The target is a DinB family protein from an Anaerolineales bacterium.

Target sequence: MMQSTLSVSDLLEALAGFATAVWHTANQPDADWTWRPAEGEWSLVEVVCHLRDVEREVHLPRFREILARDMPFLPGVSSNEWAAPRAYQLQDGPQAAADFCAARLETLTLLRGLDDAAWQRQGRHAFFGATSIRELAGLMRKHDEAHGAQIAALRRHGGGGGKGTQRSQR

Starting binder sequence: SKKKIKFKGYSALGAFTLEDLLELIKEFIEEKQAELKALQNAPDANSPETKKKIKQTKERIAYSKGKYAEFKKALDNGEDVDFTKE

Modelled complex:
Amino acid sequence: MMQSTLSVSDLLEALAGFATAVWHTANQPDADWTWRPAEGEWSLVEVVCHLRDVEREVHLPRFREILARDMPFLPGVSSNEWAAPRAYQLQDGPQAAADFCAARLETLTLLRGLDDAAWQRQGRHAFFGATSIRELAGLMRKHDEAHGAQIAALRRHGGGGGKGTQRSQR
Amino acid sequence: SKKKIKFKGYSALGAFTLEDLLELIKEFIEEKQAELKALQNAPDANSPETKKKIKQTKERIAYSKGKYAEFKKALDNGEDVDFTKE
């Protein structure tokens, strides 16, 4: 691959760095875990619970499935619909962040143990076709980045509420 | 009113509708088309390794174009899509 695709080492560093960032968010004393920006949008606790459960139920199982059998089908999972039925809004935010970090550590432990051939093993992704573990980890990083931006937006607005900070359009 | 589609494991903030999913698939296709062009123009384009990558990339583009067409048809017909099955 000739383009700016990250090395395995850089990819793993990015995945670990995201867990560190989520942990730091959880340990900020002024975090507003339950504020929602608008009706139908997630609060910080909902985003972090989503990250935890996607790690446990989507990312890690996909890697295990590809390692366990050749070219398995990777079915779709309706993770965007879990927040209400799983009552994410009522959960403990700092605990959810700790649980996400524990789940990410389990994933990283698995991925760090893989040789080059294992990284190239594939599953049949529902949308993208034959997709390797390396590519799935790349998609996982994109998923992290999207929710990282969401978390940053929530913190700029909800986390500052005790200071009287107004929402800024800049 | 359009039905929301379920988006597994790759959750961008806007992927709540079939339109959102179609846009993600289109972006993926465009990324793979750019990758294909780079492989075809590489100094080692005729090596067995690069030829294999070209074939695989073409197959992935074709698969994703098929999924795009399937989901676009569902959107146009106001139908739901089940992506828990092959």

All structures here are computed, so every effect on binding is a prediction rather than a measurement.

The first mutant, F83I, is predicted to boost binding greatly. In a binder loop, Phe83 makes a backbone-to-backbone hydrogen bond with the target's Gly76 and rests against Gly76 and Phe127. Isoleucine keeps these contacts and adds target Val77, while the binder's Arg60 gains a hydrogen bond to the backbone of target Phe128. A compact, branched side chain seems to fit here better than a flat ring. This mutant becomes the template for further replacements.

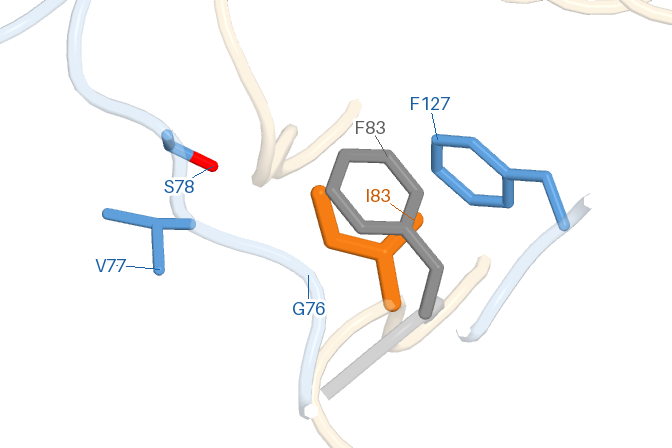
F83I, with the old side chain in gray, the new one in orange and target residues Gly76, Val77, Ser78 and Phe127 in blue. Here and below, any dashes link polar atoms that lie close in one sampled model; the text goes by what most predictions agree on, which may be fewer bonds.

With K67E, in the binder's second helix, predicted affinity falls sharply. Lys67 only grazes the target's Ala126 and Phe127, yet the glutamate mutant cannot be placed reliably on the target. The charge reversal may be responsible, but such light contacts do not explain the loss. The template keeps lysine.

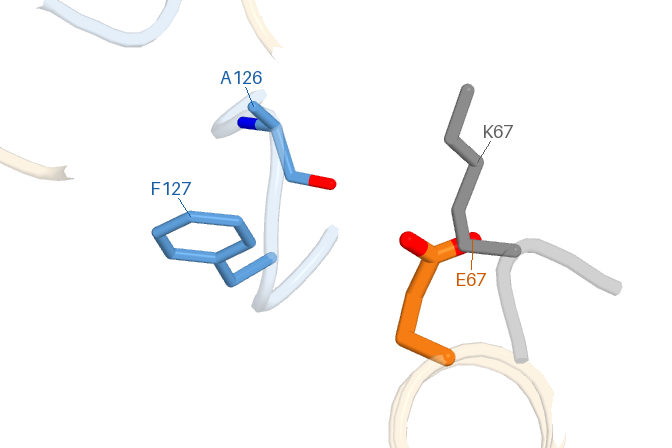
K67E beside target residues Ala126 and Phe127.

The loop replacement F16Q comes out ahead in the prediction. Both phenylalanine and glutamine merely brush the target's Asn80, so the contacts offer no clear cause. One possibility is that a polar amide suits this lightly engaged position better than a large hydrophobic ring. Gln16 joins Ile83 in the template.

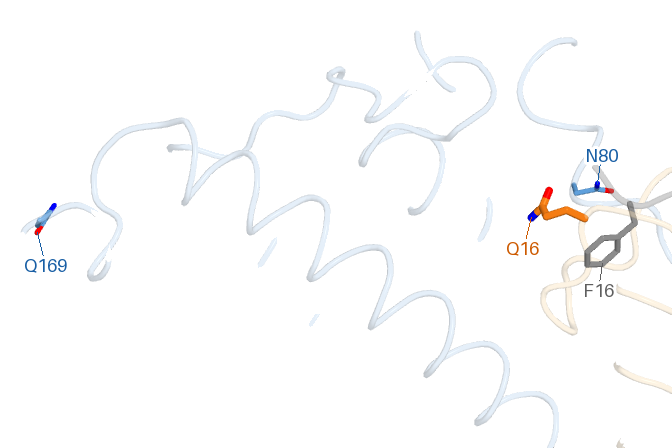
F16Q with target residues Asn80 and Gln169.

T84G is predicted to be harmless, though no help. In this binder loop, threonine and glycine alike make only glancing contact with the target's Phe73, Pro75 and Gly76, suggesting that the side chain contributes little. Elsewhere, binder Glu31 loses its hydrogen bond and packing with target Met2, and binder Arg60 its packing with target Ala130, at no evident cost. The replacement is not carried forward.

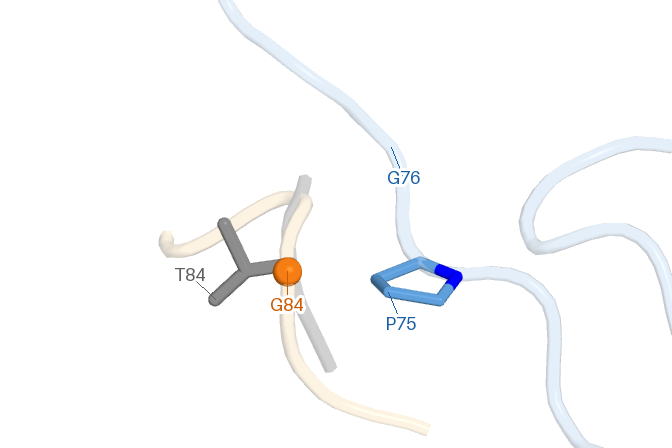
T84G near target residues Pro75 and Gly76.

R60F, in the second helix, is predicted to be very harmful. The binder's Arg60 hydrogen bonds to the target at Thr131 and at the backbone of Phe128 and Ala130, lies against Ala130, and forms a salt bridge with Glu135. Phenylalanine touches target Phe128 and Glu135 but can supply none of those polar bonds, and binder Tyr63 also loses its hold on target Ala126. New packing, of binder Phe28 with target Leu139 and binder Lys67 with target Phe127, apparently cannot compensate.

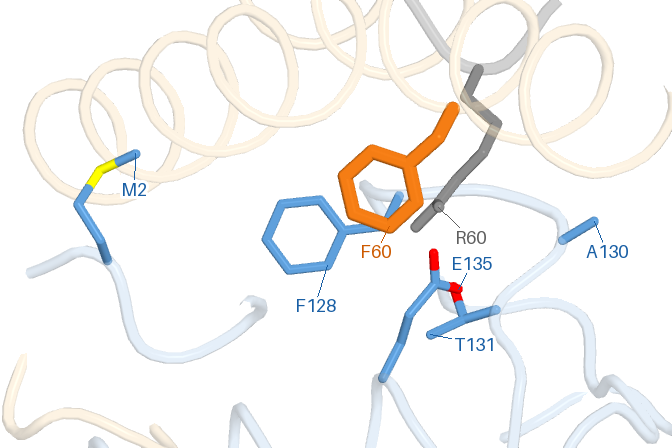
R60F among target residues Met2, Phe128, Ala130, Thr131 and Glu135.

R60T likewise comes out far behind the template in the prediction. Threonine is polar but short, and scarcely reaches the target's Phe128 and Ala130. The binder shifts, and its Ser64 loses a hydrogen bond to the backbone of target Phe127. Together, the two mutants suggest that this site depends on arginine's combination of length, positive charge and hydrogen bond donors. Arg60 stays.

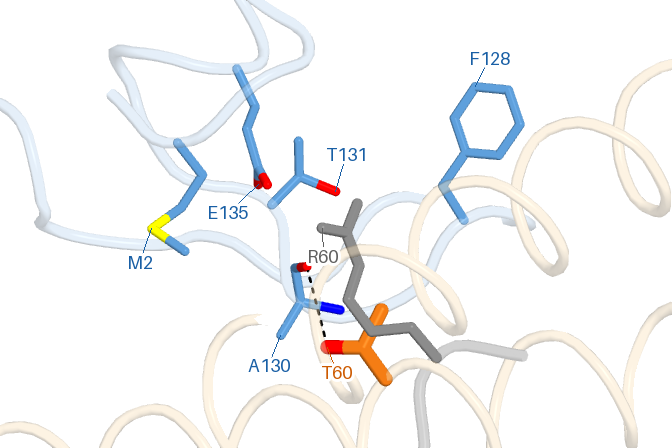
R60T among target residues Met2, Phe128, Ala130, Thr131 and Glu135.

At the binder's C-terminus, E86Q is predicted to diminish binding greatly. Glu86 sits against the target's Phe73 and forms a salt bridge with its Arg124. Glutamine, nearly identical in shape, keeps the packing but offers Arg124 only a neutral hydrogen bond. Binder Tyr63 also gives up its hydrogen bond and packing with target Ala126 while gaining contact with Arg124. The negative charge probably matters, and the template retains it.

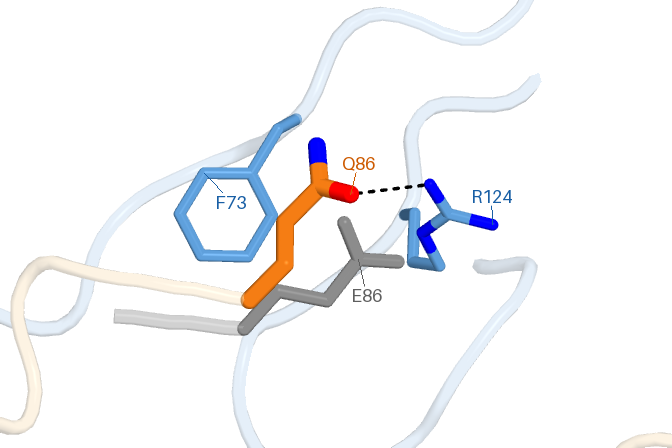
E86Q with target residues Phe73 and Arg124.

Predicted affinity falls with the loop replacement L13F. Leucine lightly touches the target's Leu139 and His143, whereas phenylalanine settles against its Phe128 and Leu139. Binder Glu31 loses its contacts with target Met2, but that also happens without penalty in T84G. The ring may be too bulky here despite its closer packing, and Leu13 is kept.

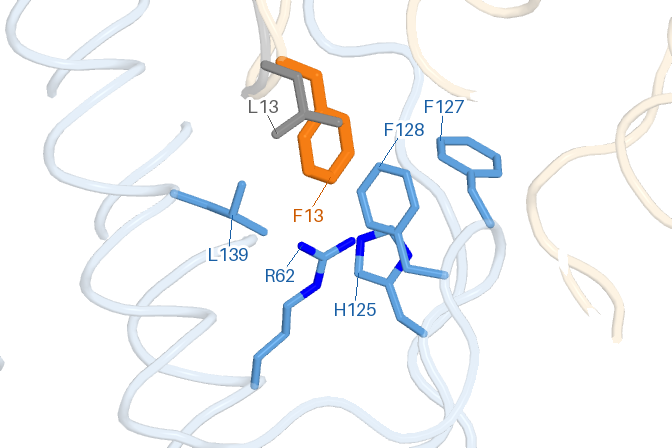
L13F with target residues Arg62, His125, Phe127, Phe128 and Leu139.

A15G leaves predicted affinity about level. This loop position has only marginal contact with the target's Asn80, with or without alanine's methyl group, so there seems to be little to lose. The template is unchanged.

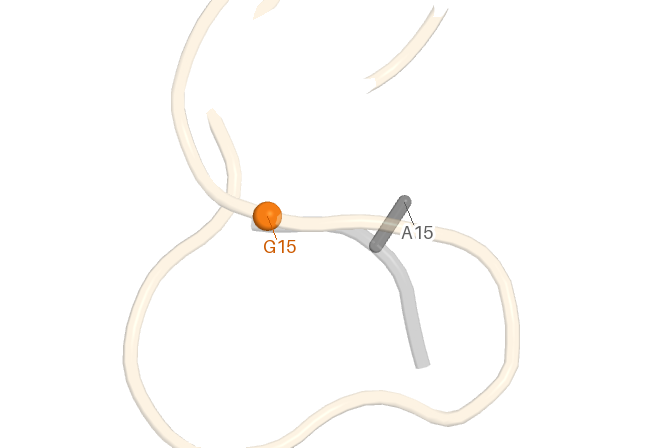
A15G, with no target residue close enough to be drawn.

The E86Y mutant comes out far behind in the prediction. Tyrosine leans on the target's Ala126, abandoning glutamate's packing with target Phe73 and its salt bridge with Arg124. The binder shifts, its Glu31 parts from target Met2, and its Arg60 loses the hydrogen bond to target Thr131. A new salt bridge between binder Glu27 and target Lys142 does not make up the difference. The result again points to a need for negative charge at position 86, where glutamate remains.

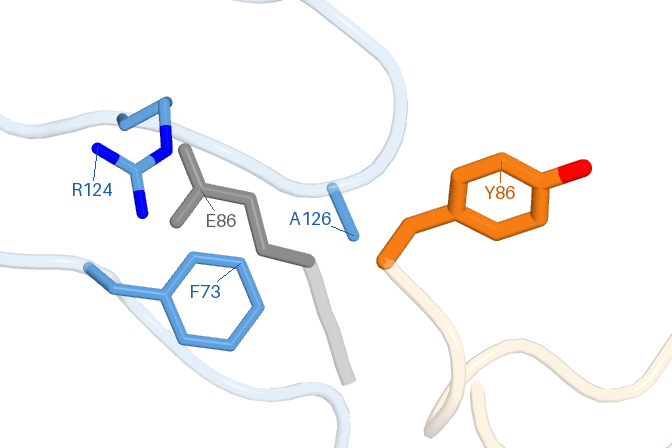
E86Y with target residues Phe73, Arg124 and Ala126.

L13Y is predicted to be harmful. Like phenylalanine at this loop position, tyrosine exchanges leucine's light contacts for packing against the target's Phe128 and Leu139. Here the binder also moves, and its Glu31 no longer rests on target Met2. Since both aromatic residues trail leucine, the ring is a likelier cause than the hydroxyl group. The template keeps leucine.

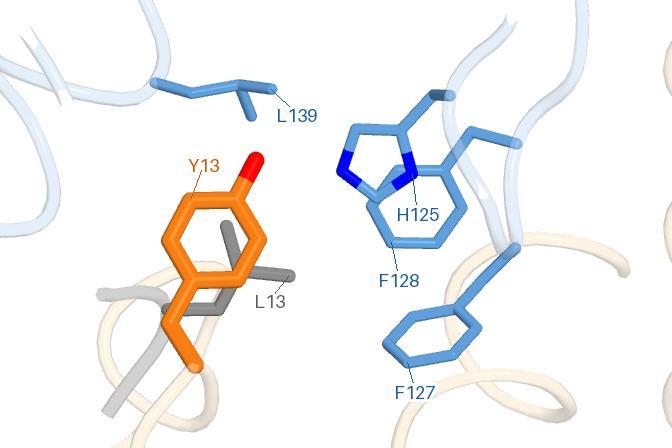
L13Y with target residues His125, Phe127, Phe128 and Leu139.

Made together, K85R and E86R are predicted to diminish binding. In the binder's terminal loop, position 85 skims the target's Phe73 as either lysine or arginine. Arg86 still lies against Phe73, but puts a positive charge beside target Arg124 where there was a salt bridge. That is the likelier cause, although the pair does not separate the two effects. The contacts do not explain why the loss is milder than with E86Q. Neither replacement is kept.

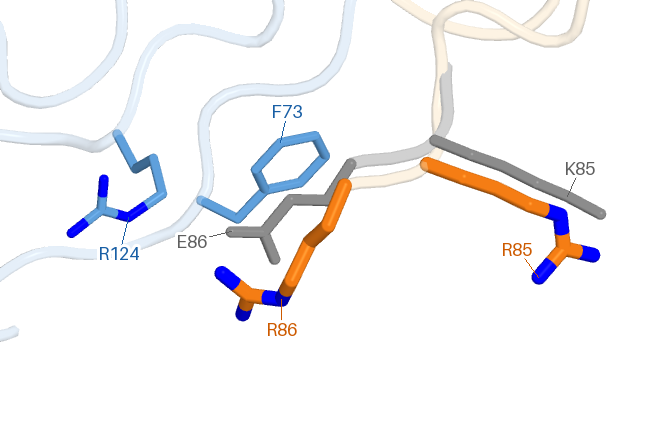
K85R and E86R with target residues Phe73 and Arg124.

With K32H, in the binder's first helix, predicted affinity falls steeply. Lys32 forms a salt bridge with the target's Glu135, which the shorter, mostly uncharged histidine hardly reaches. Binder Arg60 also loses its hydrogen bond to target Thr131, and binder Glu31 its contacts with target Met2. Glu135 appears to favor a long, positive partner here as well as at binder position 60, and Lys32 stays.

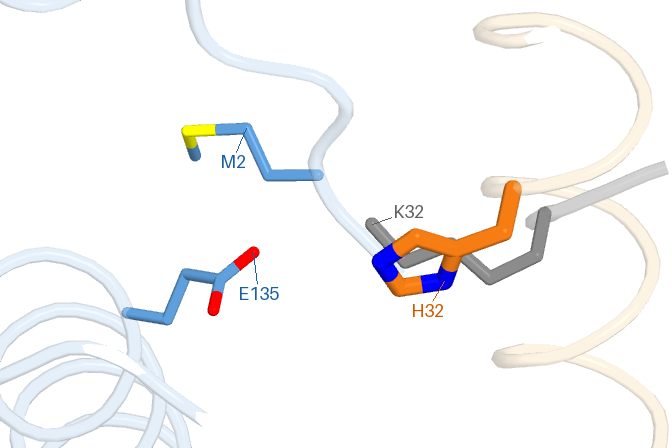
K32H with target residues Met2 and Glu135.

The loop replacement Y10D is predicted to be harmless, with no real gain. Tyrosine rests against the target's Arg62, while aspartate makes only faint contact with target Gly76, Val77, Ser79, Asn80 and Phe127. Binder Glu31 loses its hydrogen bond to target Met2. The ring's packing seems dispensable, but the template keeps Tyr10.

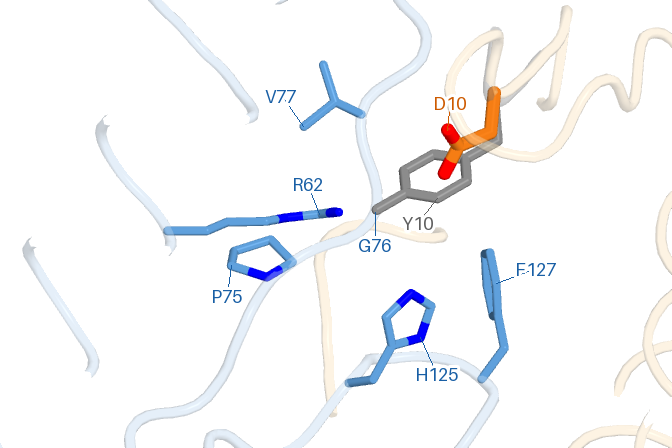
Y10D with target residues Arg62, Pro75, Gly76, Val77, His125 and Phe127.

When A15T and F71Y are combined, predicted affinity rises. In the binder's loop, Thr15 brushes the target's Asn80 as alanine did, and in the second helix, Tyr71 lies against target Phe127 as phenylalanine did. Each replacement adds a hydroxyl group, but neither shows a new hydrogen bond to the target. The contacts leave the gain unexplained, and neither replacement can take the credit alone. Both enter the template.

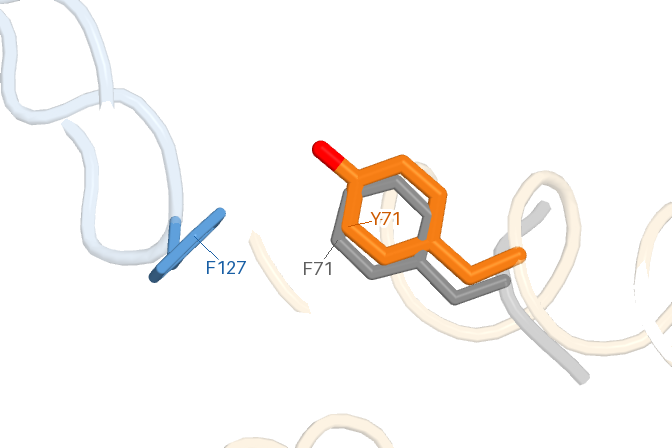
F71Y beside target residue Phe127.

The best design of the series carries A15T, F16Q, F71Y and F83I. It comes out far ahead of the starting binder in the prediction, and its interface is modeled with confidence.

Final binder sequence: SKKKIKFKGYSALGTQTLEDLLELIKEFIEEKQAELKALQNAPDANSPETKKKIKQTKERIAYSKGKYAEYKKALDNGEDVDITKE

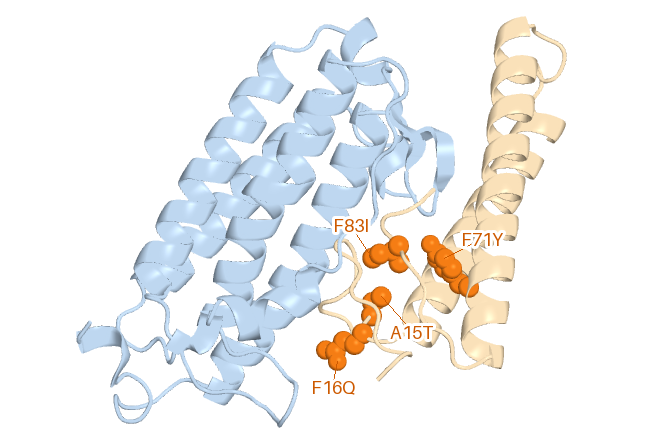
The final complex, with the target in pale blue, the binder in pale orange and the side chains that differ from the start as orange spheres.

The predictions favor a binder that surrounds the target's Phe127 and Phe128 with hydrophobic side chains. In the final model, these are the binder's Leu21, Leu24, Ile25, Phe28, Tyr63, Tyr71 and Ile83. Position 83 does much better with branched isoleucine than with phenylalanine, and its backbone bonds to target Gly76. Binder Tyr63 and Ser64 add hydrogen bonds to the target backbone at Ala126 and Phe127, respectively.

Around this center, the predictions favor complementary charges: Lys32 and Arg60 on the binder for the target's Glu135, with the arginine also bonding to target Phe128, Ala130 and Thr131, and binder Glu86 for target Arg124. Binder positions 10, 15 and 84 tolerate the smaller residues tried, position 16 prefers glutamine to phenylalanine, and Thr15 and Tyr71 are favored as a pair. The changes to avoid in the binder are aromatic rings at position 13, glutamate at position 67, and replacements that give up the salt bridges at positions 32, 60 or 86, even in exchange for new packing.